# Editing a helical minibinder against 5-formyltetrahydrofolate cyclo-ligase

The target was 5-formyltetrahydrofolate cyclo-ligase from a Myxococcales bacterium.

Target sequence: MDTEVFEESAMREEKQRLRRAQRDRRNGHHREYWLRVGRAITGRVARFLLGRPRLMVGVYNALPDEPVIAPLPHATAFPRVEGREIHFHECHQDRLRPGAFGIEEPPIGAPIVHPDVILVPGLAFAEDGSRLGRGQGFYDRYLATHETLSIGVVDEAGLLASVPREAHDARMDVIVTQDRVLDRKDTGI

Starting binder sequence: GRERLLELLGEIQRIADALRNYPLSERQLERAWEAASGIHIAIEAVKEAAGGELDELVDEAFEEVVALLATINAGLREKDAERARREGRR

In silico complex, binder last:
């Protein structure tokens, strides 16, 4: 067995084990929890960005086990998935429309934009900026090809001591939970 | 506490009224953003001091100041769009 192939298999197994653990934990919460956590996170993100009124902020469309981000004071864009990529479309949260999977999405004619800042969902994060996503790589690919400030968003219990990270996995610039803001790089905002 | 939050809500309303009733310049909108940002910070301080006792009123105050900031932001973006249109005609 090639040592490199064996180590990659062990990494994938560890990530999958951690994903299952985090999904189980998150499924233990009612929607009211994610609304409350989301409001707290929204306030901290808004506070963090107050020095820059003109930023375009990419916001994710919350799954049932993700913090629900309330309206921000800044201009917003929301993602649509096409194949293996995400594209952000400028859209106010009030203009989101039901999508095929019950997840809201921007209207068809909403213009594609490249946000200055994006809120990045994930199952878990670590203080070093590592992120454990759901395994599809959408945000890792987006961040690899766009210059944008990344804010990882998770409830406090999803902030772990460490998260397995591969070389192609993006690191968050900032992490926000309902309890705190972790600014890894003094972003100056 | 409660008295301070009501004062902040009153100030939010006064700024919102000015935005509704007067065509503000870009500089005035920037100053309004700064003022509303200060209110946001003040609400945070009240929340911390109250230790959870005023959560409903605190949540209301945050919703109001965020809506105010969003209104100011829309005005700033309109000023930017107006400038871009003038420059694009050249």
């Amino acid at each position: 067995m090639d040592t490199e192939v064996f180590e990659e298999s062990a990494m994938r197994e560890e990530k999958q084990r951690l994903r299952r653990a985090q999904r189980d934990r998150r499924n233990g919460h009612h929607r009211e929890y994610w609304l409350r956590v989301g409001r707290a996170i929204t306030g901290r993100v808004a506070r963090f960005l107050l020095g820059r009124p003109r930023l375009m902020v990419g916001v994710y469309n919350a799954l049932p086990d993700e913090p629900v981000i309330a309206p921000l004071p800044h201009a917003t864009a929301f993602p649509r998935v096409e194949g293996r990529e995400i594209h952000f479309h400028e859209c106010h949260q009030d203009r989101l429309r039901p999508g095929a999977f019950g997840i809201e999405e921007p209207p068809i004619g909403a213009p594609i934009v490249h946000p200055d800042v994006i809120l990045v969902p994930g199952l878990a994060f670590a203080e070093d900026g590592s992120r454990l996503g759901r395994g599809q790589g959408f945000y890792d690919r987006y961040l690899a090809t766009h210059e944008t400030l990344s804010i990882g968003v998770v409830d406090e219990a999803g902030l772990l001591a460490s998260v397995p990270r591969e070389a192609h996995d993006a690191r968050m610039d900032v992490i926000v939970t309902q309890d705190r803001v972790l600014d890894r790089k003094d972003t100056g905002i | 506490g409660r008295e301070r939050l009501l004062e902040l809500l009153g100030e939010i309303q006064r700024i919102a009224d000015a935005l509704r009733n007067y065509p503000l310049s870009e500089r005035q909108l920037e100053r309004a953003w700064e003022a509303a940002s200060g209110i946001h910070i003040a609400i945070e301080a009240v929340k911390e001091a109250a230790g959870g006792e005023l959560d409903e009123l605190v949540d209301e105050a945050f919703e109001e100041v965020v809506a105010l900031l969003a209104t100011i932001n829309a005005g700033l973006r309109e000023k930017d769009a107006e400038r871009a249109r003038r420059e694009g005609r050249r």

All structures and binding outcomes here are computed predictions, with no measured affinities behind them.

## 1. Alanine 70 to glutamate and arginine 77 to methionine

Changing alanine 70 to glutamate and arginine 77 to methionine, both in the binder's third helix, was predicted to be strongly deleterious. Glu70 still rested on target Pro73 and added a hydrogen bond to target His92. Met77 kept the contact with target Ala75 but, being uncharged, lost arginine's salt bridge to target Glu90. That loss was a plausible cause, although neither edit was tested alone. The starting design remained the running best.

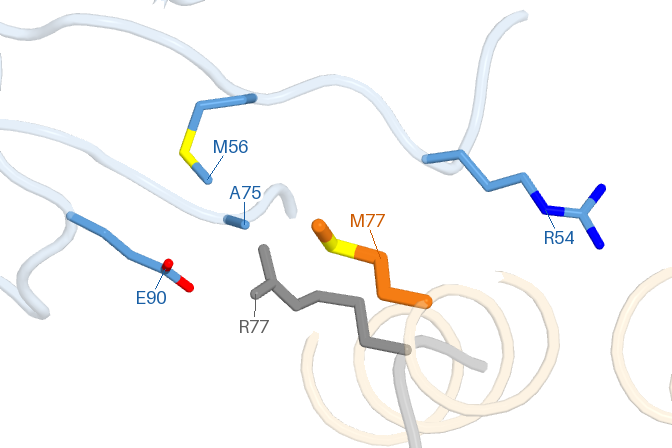
Arginine 77 to methionine beside target Arg54, Met56, Ala75 and Glu90, with the old side chain gray, the new one orange and target residues blue. Only one of the repeated predictions is pictured each time, with dashes for its possible hydrogen bonds; some don't hold up in repeat predictions, and the text doesn't count them.

## 2. Glutamate 34 to aspartate

Changing glutamate 34 to aspartate in the second helix was predicted to be neutral. Neither acid made steady contact with the target, which probably explained why shortening the side chain mattered little. The edit was not kept.

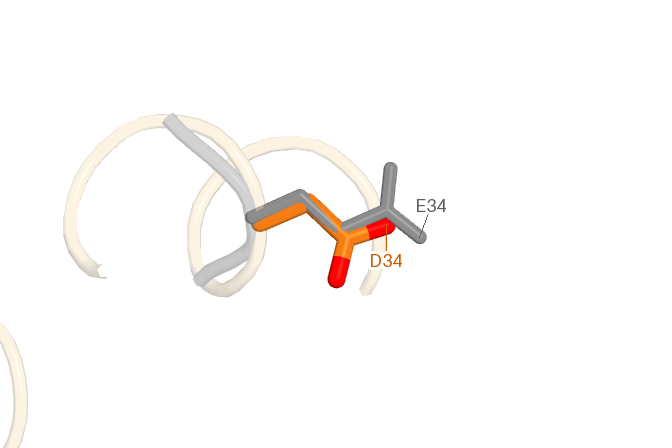
Glutamate 34 to aspartate, with no target residue near enough to draw.

## 3. Valine 66 to arginine

With valine 66 changed to arginine in the third helix, predicted affinity increased. Valine had packed against target Leu72 and Pro73, whereas the longer arginine only brushed target Thr42, Gly43, Ala46, Pro71 and Pro73. Its wider reach may have helped, but such light contacts offered no firm explanation. This variant became the running best.

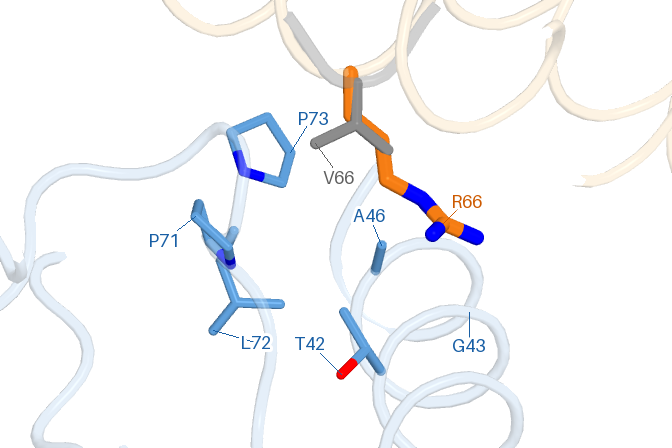
Valine 66 to arginine among target Thr42, Gly43, Ala46, Pro71, Leu72 and Pro73.

## 4. Arginine 66 to leucine

Changing the binder's arginine 66 to leucine lowered predicted affinity. Leucine packed on target Pro73 alone, with neither arginine's spread of light contacts nor valine's contact with target Leu72. A hydrophobic side chain was apparently not enough in itself, and Arg66 stayed.

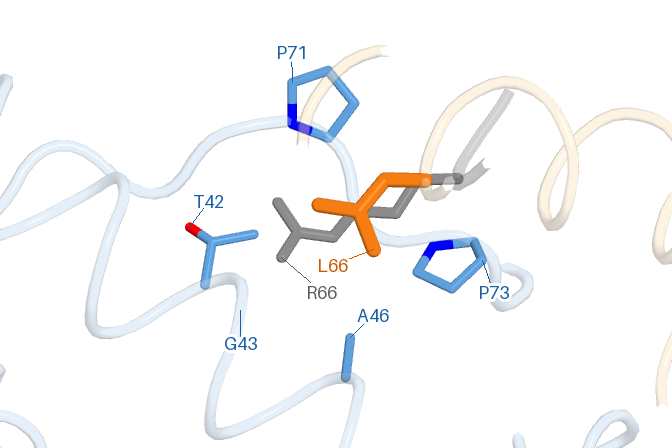
Arginine 66 to leucine near target Thr42, Gly43, Ala46, Pro71 and Pro73.

## 5. Isoleucine 41 to histidine

Changing isoleucine 41 to histidine in the second helix made binding less likely, by the model. Both residues lay against target Arg47, and binder Leu69 even regained a contact with target Leu50, so the contacts did not explain the decline. Isoleucine, which was retained, may have suited the nonpolar stem of the arginine better than a polar ring did.

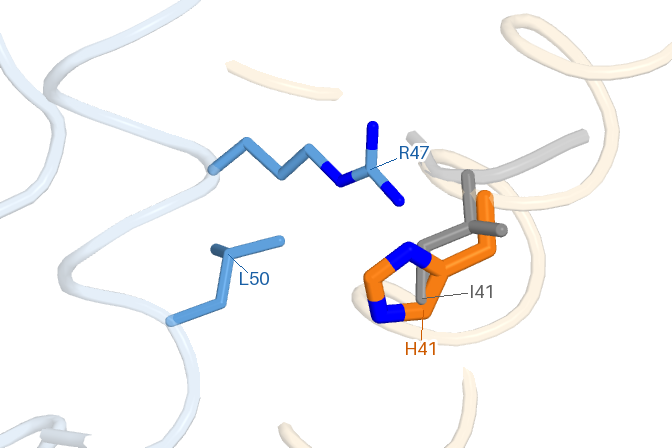
Isoleucine 41 to histidine beside target Arg47 and Leu50.

## 6. Leucine 76 to aspartate

Changing leucine 76 to aspartate in the third helix was predicted to be highly deleterious. Leucine had packed against target Arg54, and the variant could no longer be placed on the target with confidence. An acid might seem a natural partner for arginine, but this position probably needed nonpolar surface, and partly burying a carboxylate is costly. Leu76 stayed.

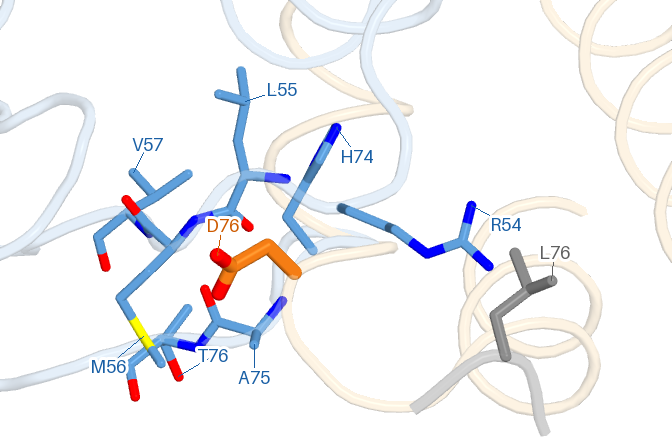
Leucine 76 to aspartate, overlaid on the earlier design's pose near target Arg54, Leu55, His74 and Ala75.

## 7. Aspartate 80 to tyrosine

When aspartate 80 was changed to tyrosine in the third helix, predicted affinity fell sharply. Tyrosine still packed on target Arg54, but offered a hydrogen bond where aspartate had formed a salt bridge. Binder Glu30 also lost its salt bridge to that arginine. The ring seemingly added too little packing to repay these losses, and the edit was dropped.

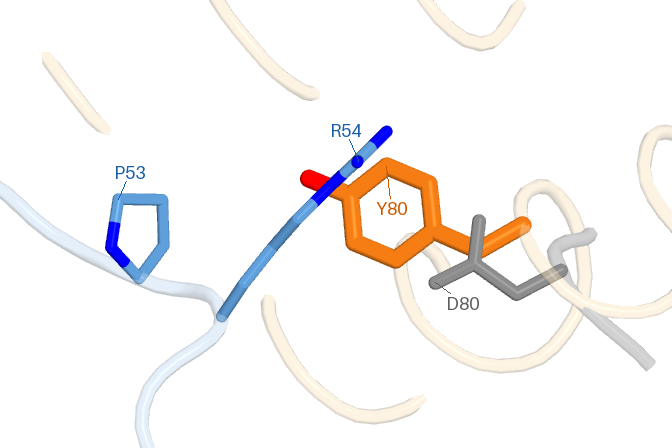
Aspartate 80 to tyrosine beside target Pro53 and Arg54.

## 8. Glutamate 44 to aspartate

Changing glutamate 44 to aspartate in the second helix left predicted affinity about the same. The shorter acid preserved both the packing and the salt bridge with target Arg47, suggesting that either length could serve. A salt bridge between binder Asp59 and target Arg39 disappeared without evident cost. The running best kept Glu44.

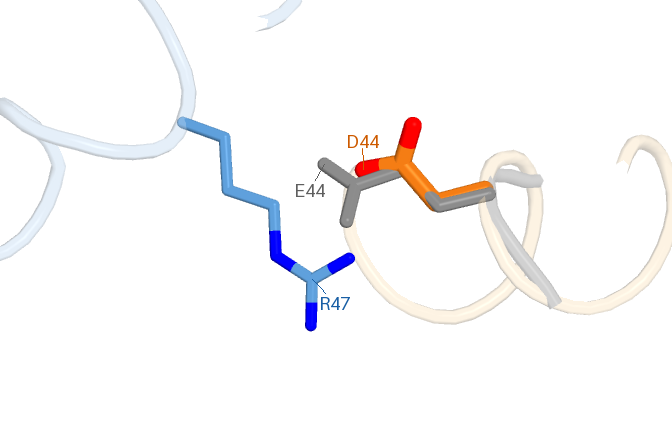
Glutamate 44 to aspartate facing target Arg47.

## 9. Histidine 40 to isoleucine

Changing histidine 40 to isoleucine in the second helix was predicted to be deleterious. Histidine had spanned target Arg47 and Leu50, while isoleucine reached only Leu50. Binder Glu44 also stopped packing on target Arg47. A flat ring perhaps covered this stretch of target helix better than a branched chain, and His40 stayed.

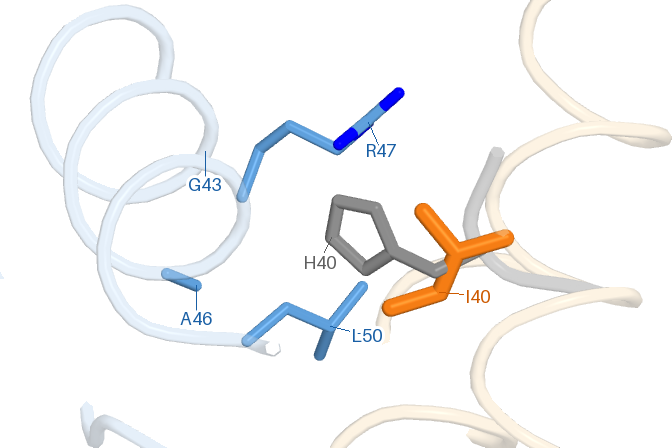
Histidine 40 to isoleucine opposite target Gly43, Ala46, Arg47 and Leu50.

## 10. Arginine 66 to lysine and alanine 70 to serine

Changing arginine 66 to lysine and alanine 70 to serine in the third helix made the design much less likely to bind, by the model. Lysine kept the positive charge but grazed only target Pro71 and Pro73. The more polar serine made only faint contact with Pro73, where alanine had packed, and binder Asp59 lost its salt bridge to target Arg39. Thinner coverage of this patch may have been responsible, but the two effects could not be separated. Neither edit was kept.

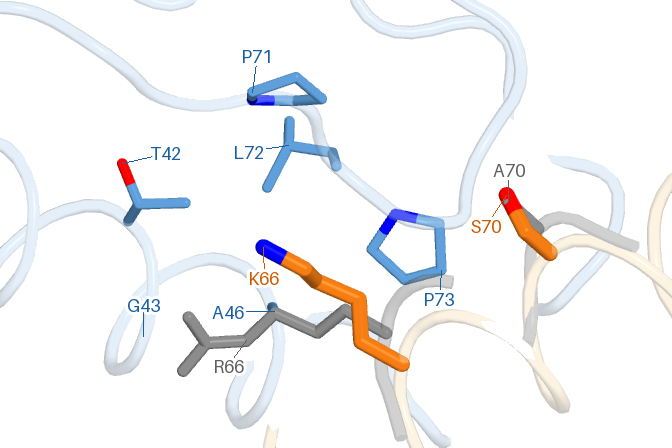
Arginine 66 to lysine and alanine 70 to serine near target Thr42, Gly43, Ala46, Pro71, Leu72 and Pro73.

## 11. Glutamate 26 to lysine and asparagine 73 to methionine

Changing glutamate 26 to lysine in the second helix and asparagine 73 to methionine in the third caused a large drop in predicted affinity. Glu26 had formed a salt bridge with target Arg54, and binder Asn73 had lightly touched target Pro53, Arg54, Pro73, His74 and Ala75. The variant had no reliable bound arrangement. Charge repulsion from lysine or crowding by methionine could each have contributed, and both edits were discarded.

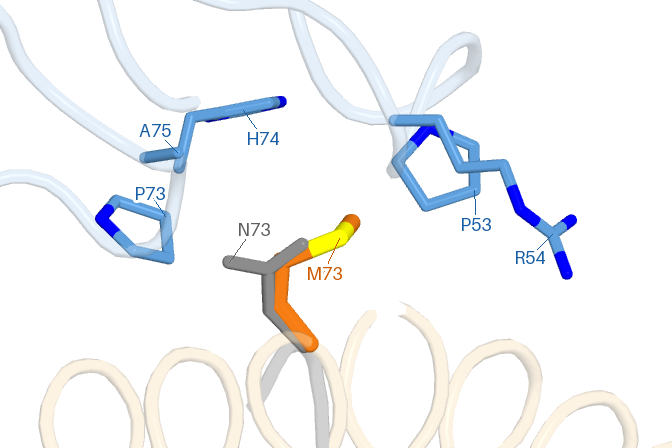
Asparagine 73 to methionine, overlaid on the earlier design's pose near target Pro53, Arg54, Pro73, His74 and Ala75.

## 12. Glutamate 30 to glutamine and leucine 69 to lysine

Changing glutamate 30 to glutamine in the second helix and leucine 69 to lysine in the third was predicted to be severely deleterious. The first edit removed a charge that had paired with target Arg54, and the second put a charge where leucine had packed on target Pro73. Either could have hurt, and without a dependable model of the complex the cause stayed open. The running best was unchanged.

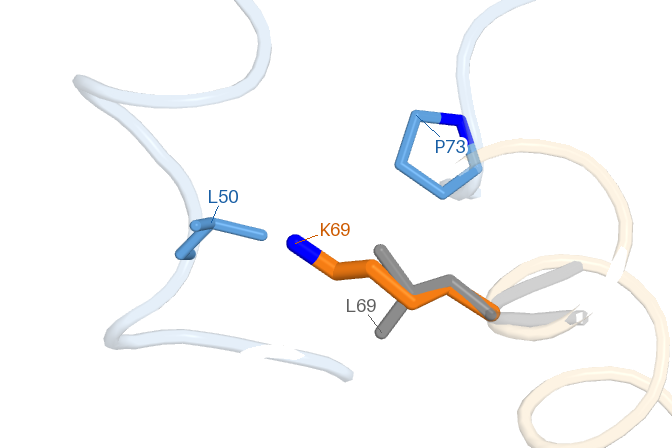
Leucine 69 to lysine, overlaid on the earlier design's pose near target Leu50 and Pro73.

## 13. Aspartate 80 to tryptophan

Changing the binder's aspartate 80 to tryptophan was predicted to be beneficial. Tryptophan packed on both Pro53 and Arg54 of the target, and binder Leu69 regained contact with target Leu50. The gain came although binder positions 26, 30 and 80 all lost their salt bridges to target Arg54. Unlike tyrosine, the larger indole reached the proline, and this broader packing may have outweighed the lost charge pairs. The variant became the running best.

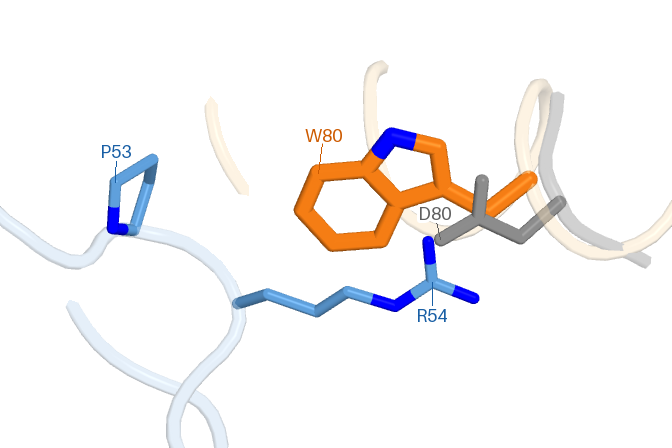
Aspartate 80 to tryptophan beside target Pro53 and Arg54.

## 14. Histidine 40 to phenylalanine and arginine 66 to valine

Changing the binder's histidine 40 to phenylalanine and arginine 66 to valine raised predicted affinity. Phenylalanine kept histidine's contacts with target Arg47 and Leu50 and extended them to Gly43 and Ala46, whose small size leaves room for a ring. Position 66 exchanged arginine's packing on target Thr42 for valine's original contacts with target Leu72 and Pro73, while binder Asp59 lost its salt bridge to target Arg39. Arginine had earlier outperformed valine, which hinted that Phe40 drove the gain, but no variant isolated it. Both edits entered the running best.

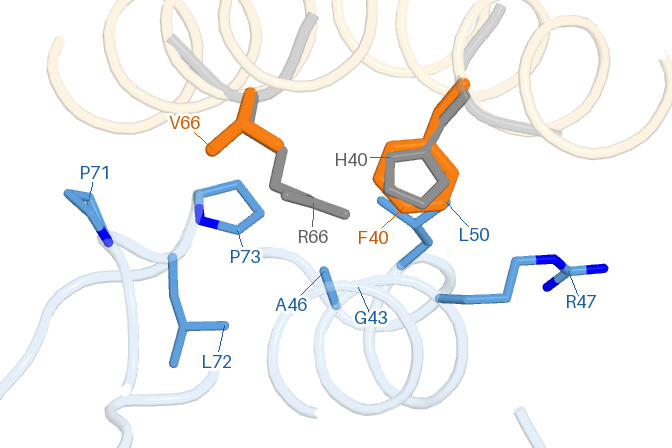
Histidine 40 to phenylalanine and arginine 66 to valine near target Gly43, Ala46, Arg47, Leu50, Leu72 and Pro73.

## 15. Leucine 69 to tyrosine

Changing the binder's leucine 69 to tyrosine made binding far less likely, by the model. Leucine had rested on target Pro73, and the variant yielded no trustworthy placement on the target. Together with the earlier lysine variant, this suggested a snug nonpolar site with little tolerance for longer, polar-tipped side chains. Leu69 was retained.

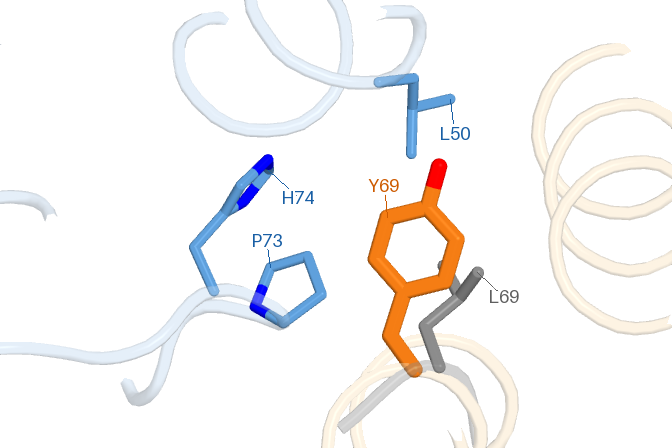
Leucine 69 to tyrosine, overlaid on the earlier design's pose near target Leu50, Pro73 and His74.

## 16. Tryptophan 80 to tyrosine

Predicted affinity decreased when the binder's tryptophan 80 was changed to tyrosine. The smaller ring held on to target Arg54 but lost Pro53, and binder Phe40 lost contact with target Gly43. Tyrosine had now fallen short in two backgrounds, supporting the inference that an aromatic residue here paid off only if it also covered the proline. Trp80 stayed.

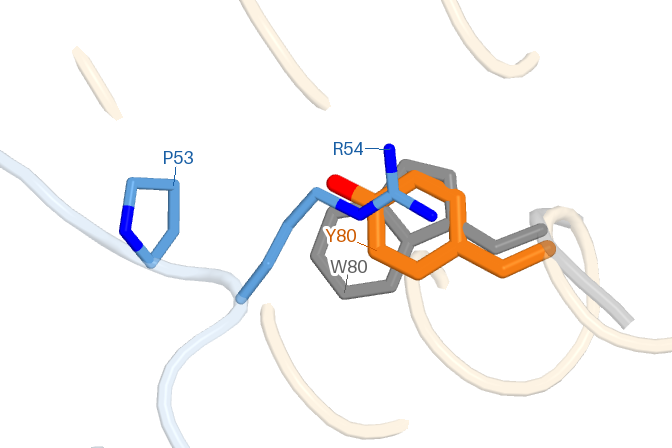
Tryptophan 80 to tyrosine beside target Pro53 and Arg54.

## 17. Glycine 1 to leucine

Changing glycine 1 to leucine, in the loop at the binder's N-terminus, was predicted to be neutral. Neither residue engaged the target steadily, so the added hydrophobic surface presumably had no partner there. The edit was not adopted.

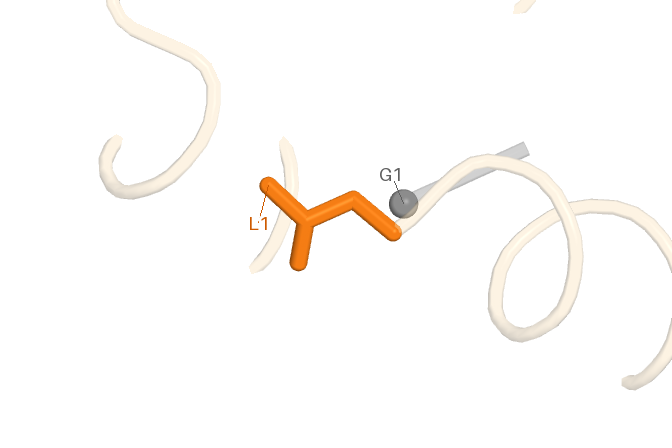
Glycine 1 to leucine, with no target residue within drawing range.

## What the predictions favored

The overall best was variant 14, which differed from the start by histidine 40 to phenylalanine and aspartate 80 to tryptophan. It was far more likely to bind than the starting design, by the model, and its interface was predicted with confidence.

Final binder sequence: GRERLLELLGEIQRIADALRNYPLSERQLERAWEAASGIFIAIEAVKEAAGGELDELVDEAFEEVVALLATINAGLREKWAERARREGRR

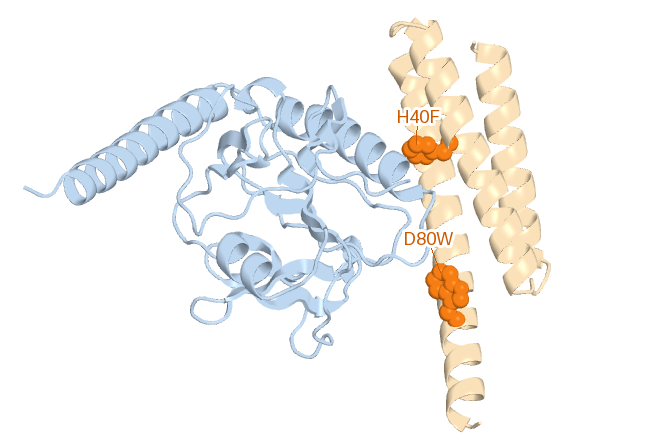
The whole final complex, with the target pale blue, the binder pale orange and the side chains that differ from the start as orange spheres.

Against the target helix bearing Gly43, Ala46, Arg47 and Leu50, the predictions favored an aromatic ring at binder position 40, isoleucine at 41 and an acid of either length at 44. Binder Trp33 and Ser37, never edited, also covered target Leu50. Trp33 hydrogen-bonded to its backbone and packed on target Pro53, Pro73 and His74.

Around target Pro73, the best design used compact nonpolar residues: binder Val66, Leu69 and Ala70, with arginine also workable at 66. At target Pro53 and Arg54, the predictions favored tryptophan at binder position 80 and leucine over an acid at 76, although Leu76 made no steady contact in the final model. Binder Asn73 hydrogen-bonded to the backbone of target Pro53, and binder Arg77 paired with target Glu90. Both seemed worth keeping, though each was replaced only alongside another edit.

The predictions argued against isoleucine at binder position 40, histidine at 41, leucine at 66, aspartate at 76 and tyrosine at 69 or 80. Less certainly, they disfavored polar or charged residues at 69 and 70. Overall, they favored closely fitted packing across the target's prolines and Leu50, flanked by salt bridges to its Arg47 and Glu90.